The target is a fibronectin type-III domain of human usherin, with this sequence: PPPHLEVQMAPGGFQPTVSLLWTGPLQPNGKVLYYELYRRQIATQPRKSNPVLIYNGSSTSFIDSELLPFTEYEYQVWAVNSAGKAPSSWTWCRTGPA

The site spans several β-strands and adjoining loops, where exposed tryptophans and prolines lie among polar and charged side chains. The binder is an antibody Fv, which starts as: VH: QVQLQESGPGLVKPSETLSLTCTVSGFSASNSAVHWVRQAPGKGLEWLGVIWRSEYRSYNTPFTSRLTISVDTSKNQFSLKLSSVTAADTAVYYCAREENSYLLHWGQGTLVTVSS VL: EIVLTQSPDFQSVTPKEKVTITCRASQSVTFYLHWYQQKPDQSPKLLIKHAITLASGIPSRFSGSGSGTDFTLTINSLEAEDAATYYCQQQFSSVETFGQGTKLEIK

This is the structural model for those sequences.
């Protein structure tokens, strides 16, 4: 089973941030070595960016910062073990006003 | 049960506009990514473009001036229009639903012939 | 544009043999690469998602490997029903592409 990613907008502030929290795969025999978190941006032109690695580590949370206002972002986390990688679904959010 | 079905005219004259409809069920058009892919007879698959979440579009580079992909969410219908067609646009046209970056559900395809 | 180049274009194989098909990307697609099978007069069917993961309902004789730019689809004991054309597809870029295809025929 893949990891499950939850995305939450941070309230208020000067710059939008996004809090990300995930759980690892529910397989009893797999050991996750680390996670990779990818972000892609939906802009007016071009329509979306390529995925960008924004976090690589063992934690199951991350706070993404310095995001543009009124902008849609999508996130996907990958659980990495010795056999390969398994991704979550893409989860989206839209930042508010600056 | 996710289903997609392409429909439209099988014959289009050169220089005219090819128009196709993809009618979907088993998922919400407003919440989904649907791709268009074509295949000329005896040739490989060619990605044309995608519309996702009713709003965002990306087109294959050679088609940016001729191709329009749209959706009517109230009818669960996706549409493709390709203007100024030539014989090179003769192909089987597929719509396909993306699930987590891969194309899991495909329509049966519809052949469009551009008669010279 | 990210170009996907498959090898070989065509292969005639005997049942029970191991078959290896490669896909090389012109730039890294990380793990955003998928494999499809298409039989004559049918729609493509997903075989391998995200380079290495077998899609639901696909026989275990199929497997995928690789990441970045070099990817491989393997059929460990070919069955007659595996006669088909195989395509790789990248979804890393907003402009997606397919490889040119590899046609397998059973001898």
């Amino acid at each position: 089973p893949p990891p499950h990613l939850e995305v939450q907008m941070a309230p208020g502030g000067f710059q939008p941030t996004v809090s990300l929290l995930w759980t690892g795969p529910l397989q009893p025999n797999g050991k996750v070595l680390y996670y990779e978190l990818y972000r892609r941006q939906i802009a007016t032109q071009p329509r979306k960016s390529n995925p960008v690695l924004i976090y690589n580590g063992s934690s199951t949370s991350f706070i993404d910062s310095e995001l543009l206002p009124f902008t849609e972002y999508e996130y996907q986390v990958w659980a990495v073990n010795s056999a390969g990688k398994a991704p979550s679904s893409w989860t989206w959010c839209r930042t508010g006003p600056a | 049960q996710v289903q997609l079905q392409e429909s439209g005219p099988g014959l289009v004259k050169p220089s005219e506009t090819l128009s196709l409809t993809c009618t979907v069920s088993g998922f919400s058009a407003s919440n989904s990514a649907v791709h268009w892919v074509r295949q000329a007879p005896g040739k490989g698959l060619e990605w044309l473009g995608v519309i996702w979440r009713s709003e965002y579009r990306s087109y294959n580079t050679p088609f940016t001036s001729r191709l329009t992909i749209s959706v009517d969410t109230s009818k669960n219908q996706f549409s493709l229009k390709l203007s100024s067609v030539t014989a090179a646009d003769t192909a089987v046209y597929y719509c396909a639903r993306e699930e987590n970056s891969y194309l899991l559900h495909w329509g049966q395809g519809t052949l469009v012939t551009v008669s010279s | 544009e990210i170009v996907l180049t498959q090898s070989p274009d065509f292969q005639s194989v005997t049942p029970k043999e191991k078959v290896t098909i490669t896909c090389r990307a012109s730039q890294s697609v990380t793990f955003y690469l998928h494999w499809y099978q298409q039989k004559p007069d049918q729609s493509p069917k997903l075989l391998i998602k995200h380079a290495i993961t077998l899609a639901s309902g696909i026989p275990s004789r199929f497997s995928g490997s690789g990441s970045g730019t070099d990817f491989t689809l393997t059929i460990n004991s070919l069955e007659a029903e595996d006669a088909a054309t195989y395509y790789c597809q990248q979804q890393f870029s907003s402009v997606e592409t397919f490889g040119q295809g590899t046609k397998l025929e059973i001898k």

H: and L: mark the binder's heavy and light chains, each numbered sequentially, and unprefixed residues belong to the target. All structures and outcomes here come from computation, and none from measurement.

In trial 1, H:N100→H makes predicted binding far weaker. The CDR-H3 asparagine hydrogen-bonds to Q76 and the backbone of S88, an arrangement that a bulkier ring may not reproduce. The variant has no dependable pose, so its own contacts are unknown.

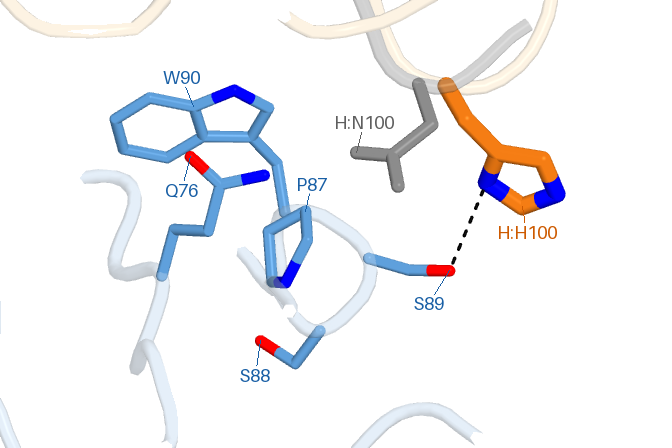
H:N100→H is shown near Q76, S88 and W90, with the old side chain gray, the new one orange and target residues blue. Dashes in these pictures mark polar contacts in a single prediction; the description keeps to bonds found in a majority of the models.

Trial 2, H:R57→D, is expected to hurt greatly. This CDR-H2 arginine only grazes R47, and the variant cannot be placed reliably, so the contacts leave the loss unexplained.

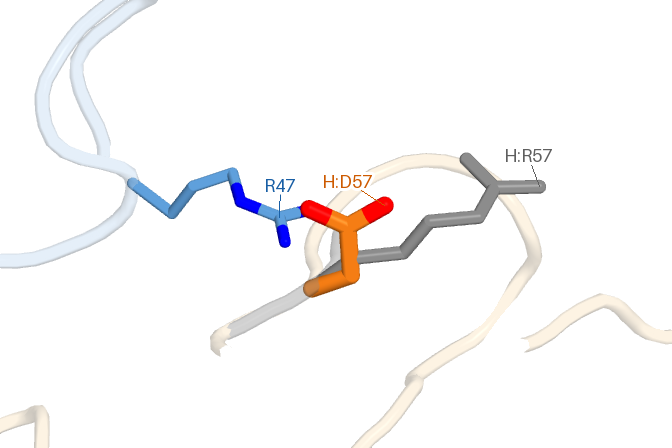
H:R57→D appears beside R47, overlaid on the earlier pose.

Trial 3 combines H:R53→Y, H:S58→H and L:Y32→L, and predicted binding is much weaker. H:R53 forms a salt bridge with E72 and rests on W92, while H:S58 just brushes R47. L:Y32, in CDR-L1, nestles against P51, W78 and W90 and hydrogen-bonds to Q76 and W78. Losing the arginine's charge or the tyrosine's ring and hydroxyl could each be costly, but the new geometry is uncertain.

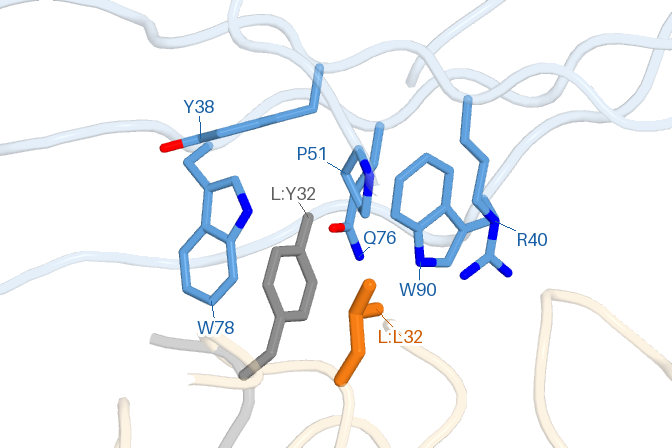
L:Y32→L is drawn among P51, Q76, W78 and W90.

With H:E55→V, H:Y56→F and L:S94→F, trial 4 is expected to hurt badly. H:E55 has no lasting target contact, H:Y56 lies against I42 and hydrogen-bonds to E72, and L:S94 touches K48. No trustworthy pose emerges, but phenylalanine lacks the hydroxyl to offer E72 and, in place of the small serine, may crowd K48.

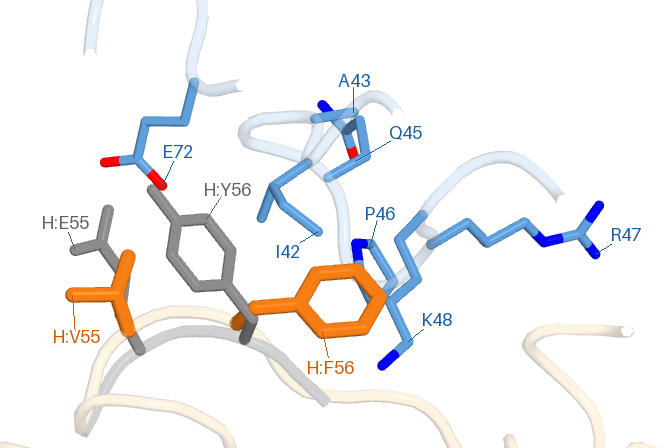
H:Y56→F and H:E55→V are shown with I42, R47 and E72.

Trial 5 makes L:Y32→V alone, and predicted binding weakens sharply. Although its placement is unresolved, valine is probably too short to span P51, W78 and W90, and its side chain cannot hydrogen-bond.

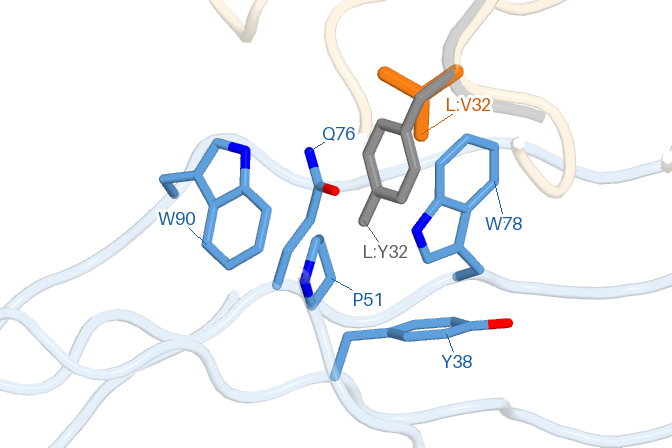
L:Y32→V is superimposed on the earlier pose near P51, Q76 and W78.

Trial 6 joins H:R53→L, H:Y56→F and L:F92→D, giving far weaker predicted binding. The first two remove the charge and hydroxyl that engage E72, while the third puts a carboxylate where a CDR-L3 ring covers N50 and P51. Any of these could contribute, and no reliable structure distinguishes them.

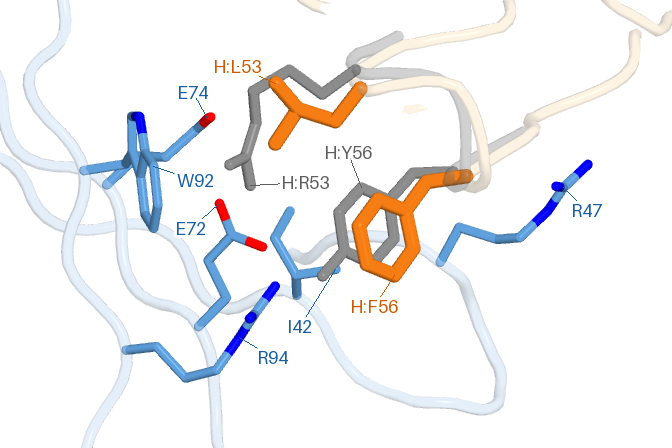
H:Y56→F and H:R53→L are overlaid on the earlier pose beside I42, E72 and W92.

L:F92→N, in trial 7, is expected to hurt severely. The variant's contacts cannot be assigned, but aromatic rings stack well against proline, and a small polar amide is probably a poor substitute over N50 and P51.

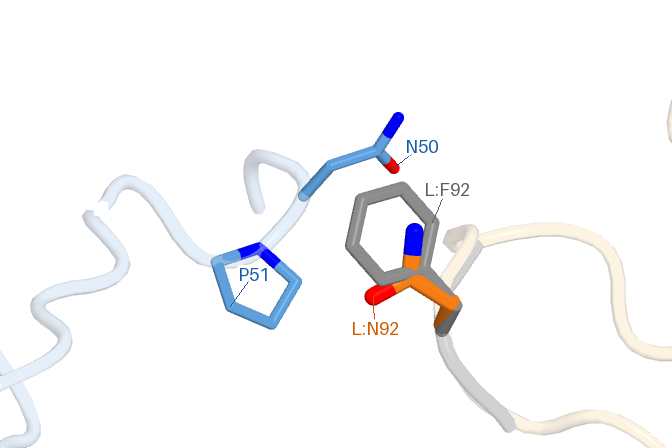
L:F92→N is set on the earlier pose next to N50 and P51.

In trial 8, H:Y56→K, L:F31→L and L:Y32→F leave predicted binding much weaker. The original rings meet I42 and E72, W78 and K85, and the patch around P51, respectively. Lysine may fit I42 poorly, and phenylalanine cannot keep the tyrosine's hydrogen bonds to Q76 and W78. The pose is uncertain, and no single mutation can be blamed.

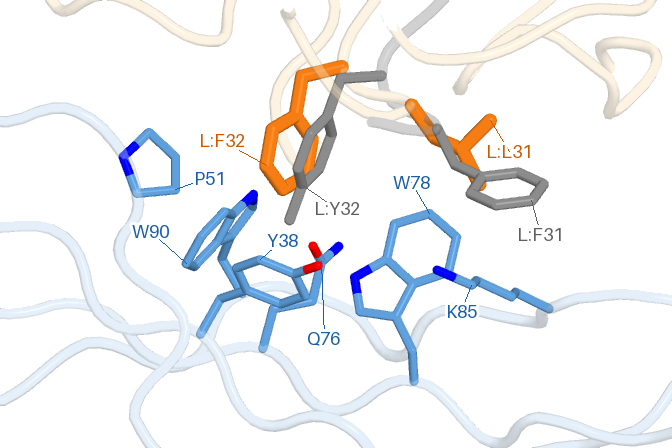
L:Y32→F and L:F31→L appear with Q76, W78 and K85.

Trial 9 brings H:R53→N, H:E55→N and H:Y59→E, which together are expected to hurt greatly. Of the original residues, only H:R53 holds steadily to the target, through E72 and W92. A short, neutral asparagine plausibly loses both, though the complex is too uncertain to confirm this, and the other mutations could disturb CDR-H2.

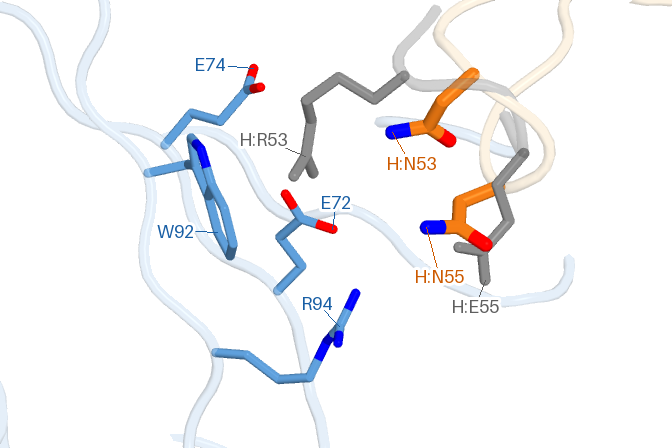
H:R53→N and H:E55→N are laid over the earlier pose near E72, E74 and W92.

For H:Y56→L, L:F31→V and L:S94→T in trial 10, predicted binding is far weaker. Aliphatic groups replace the rings facing I42 and W78, the hydroxyl serving E72 disappears, and a methyl group is added beside K48. Poorer fit is a reasonable guess, with no credible pose to check. The starting design remains the running best.

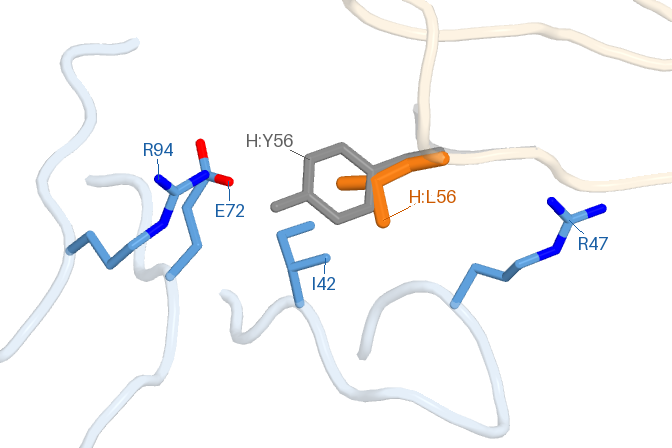
H:Y56→L is superimposed on the earlier pose beside I42 and E72.

Trial 11, H:S58→D, is expected to help. Where serine only skims R47, aspartate lies against it, hydrogen-bonds to its backbone and forms a salt bridge with K48. A carboxylate here seems to complement this basic loop, although trial 2 shows that the benefit does not extend to the neighboring position. This design becomes the running best.

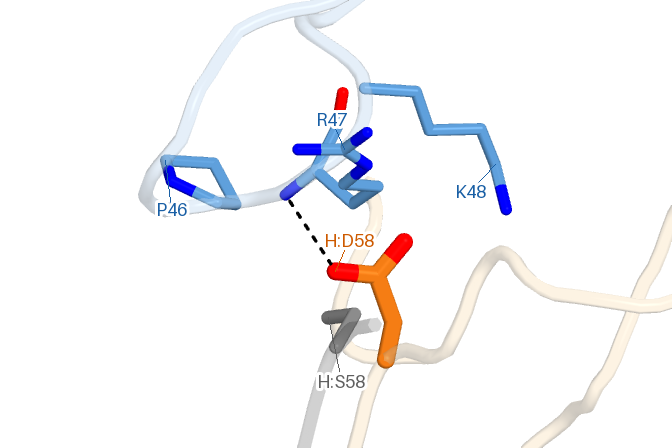
H:S58→D is shown with P46, R47 and K48.

Trial 12 adds H:W52→R, H:S101→D and L:F31→L, and predicted binding is stronger. H:D101 keeps the serine's hydrogen bond to W90, settles against that ring, and gains a salt bridge with R40 and a hydrogen bond to Q76. L:L31 preserves the contacts with W78 and K85. H:R52 still touches K48 but gives up the tryptophan's packing against I42 and R47, and it brings positive charge close to R40 and K48.

Elsewhere, the backbones of L:Q91, L:F92 and L:S93 gain hydrogen bonds to K48, while L:S94 loses touch with P46. The new polar bonds may outweigh the repulsion, but no mutation can be credited alone. All three carry forward into the running best.

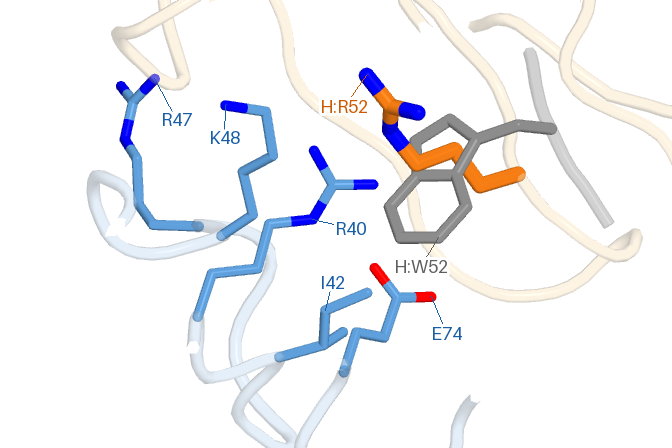
H:W52→R is drawn among R40, I42, R47 and K48.

In trial 13, L:I52→E leaves predicted binding essentially unchanged. The CDR-L2 isoleucine scarcely reaches K85, and glutamate only brushes G84 and K85 without forming a salt bridge. The L:S93 backbone bond to K48 drops out. The position appears peripheral, and the mutation is not kept.

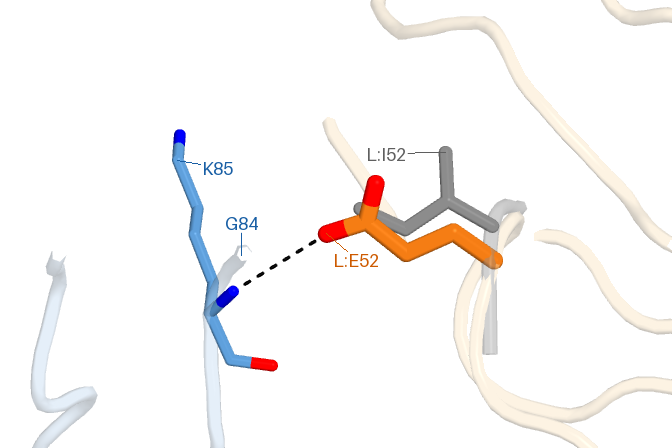
L:I52→E appears beside G84 and K85.

Trial 14 applies H:D58→L, H:N100→P and L:S94→D, a set expected to hurt substantially. Leucine loses the hydrogen bond to the R47 backbone and only grazes that loop. Proline touches S89 but forfeits the bonds to Q76 and S88. L:D94 stays against K48 and adds a bond to its backbone, yet H:R52 and L:Q91 lose their K48 contacts, and the salt bridge from H:D101 to R40 breaks. These losses probably outweigh the gain, and the running best stands.

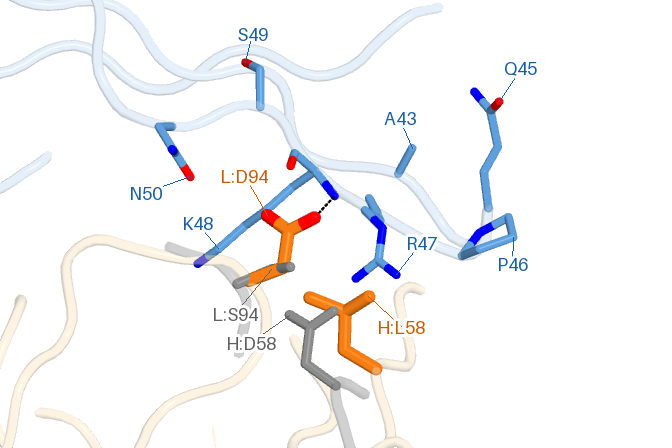
L:S94→D and H:D58→L are shown near A43, Q45, R47 and K48.

With L:Y32→R in trial 15, predicted binding is weaker. Arginine retains P51 and the hydrogen bond to Q76 and reaches Y38, but it abandons W78 and W90. The bonds from H:N100 to Q76 and S88, and from L:Q91 to K48, also vanish. As with valine, this suggests that tyrosine's combination of ring and hydroxyl is hard to replace. The mutation is dropped.

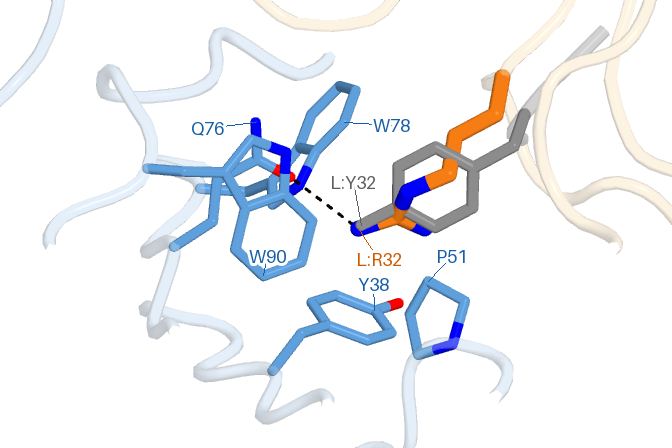
L:Y32→R is drawn with Y38, P51, Q76, W78 and W90.

The best design overall comes from trial 12 and carries H:W52→R, H:S58→D, H:S101→D and L:F31→L. Its predicted binding is far stronger than the starting design's, with moderate confidence in the modelled interface. Its sequence is: VH: QVQLQESGPGLVKPSETLSLTCTVSGFSASNSAVHWVRQAPGKGLEWLGVIRRSEYRDYNTPFTSRLTISVDTSKNQFSLKLSSVTAADTAVYYCAREENDYLLHWGQGTLVTVSS VL: EIVLTQSPDFQSVTPKEKVTITCRASQSVTLYLHWYQQKPDQSPKLLIKHAITLASGIPSRFSGSGSGTDFTLTINSLEAEDAATYYCQQQFSSVETFGQGTKLEIK

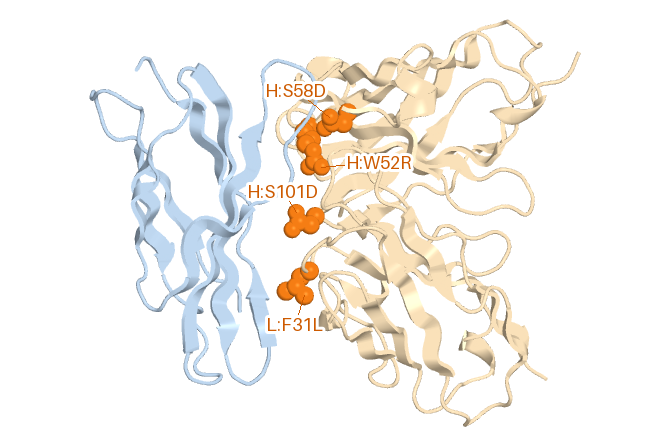
The whole final complex shows the target in pale blue, the binder in pale orange and the side chains changed from the start as orange spheres.

The predictions favor aromatic side chains over this target's proline and tryptophan surface: tyrosine at L:32, able to hydrogen-bond as well as pack, and phenylalanine at L:92. Leucine is accommodated at L:31. They also favor asparagine at H:100 for Q76 and S88, aspartate at H:58 for the R47 loop and, on the evidence of a combined change, aspartate at H:101 for R40. H:R53 and H:Y56 appear worth keeping opposite E72, though neither is tested alone. Changes to avoid include replacing the rings at L:32 or L:92, putting histidine at H:100, and assuming that an acid helps wherever a basic residue is near: at H:57 it is expected to hurt greatly, and at L:52 to make little difference.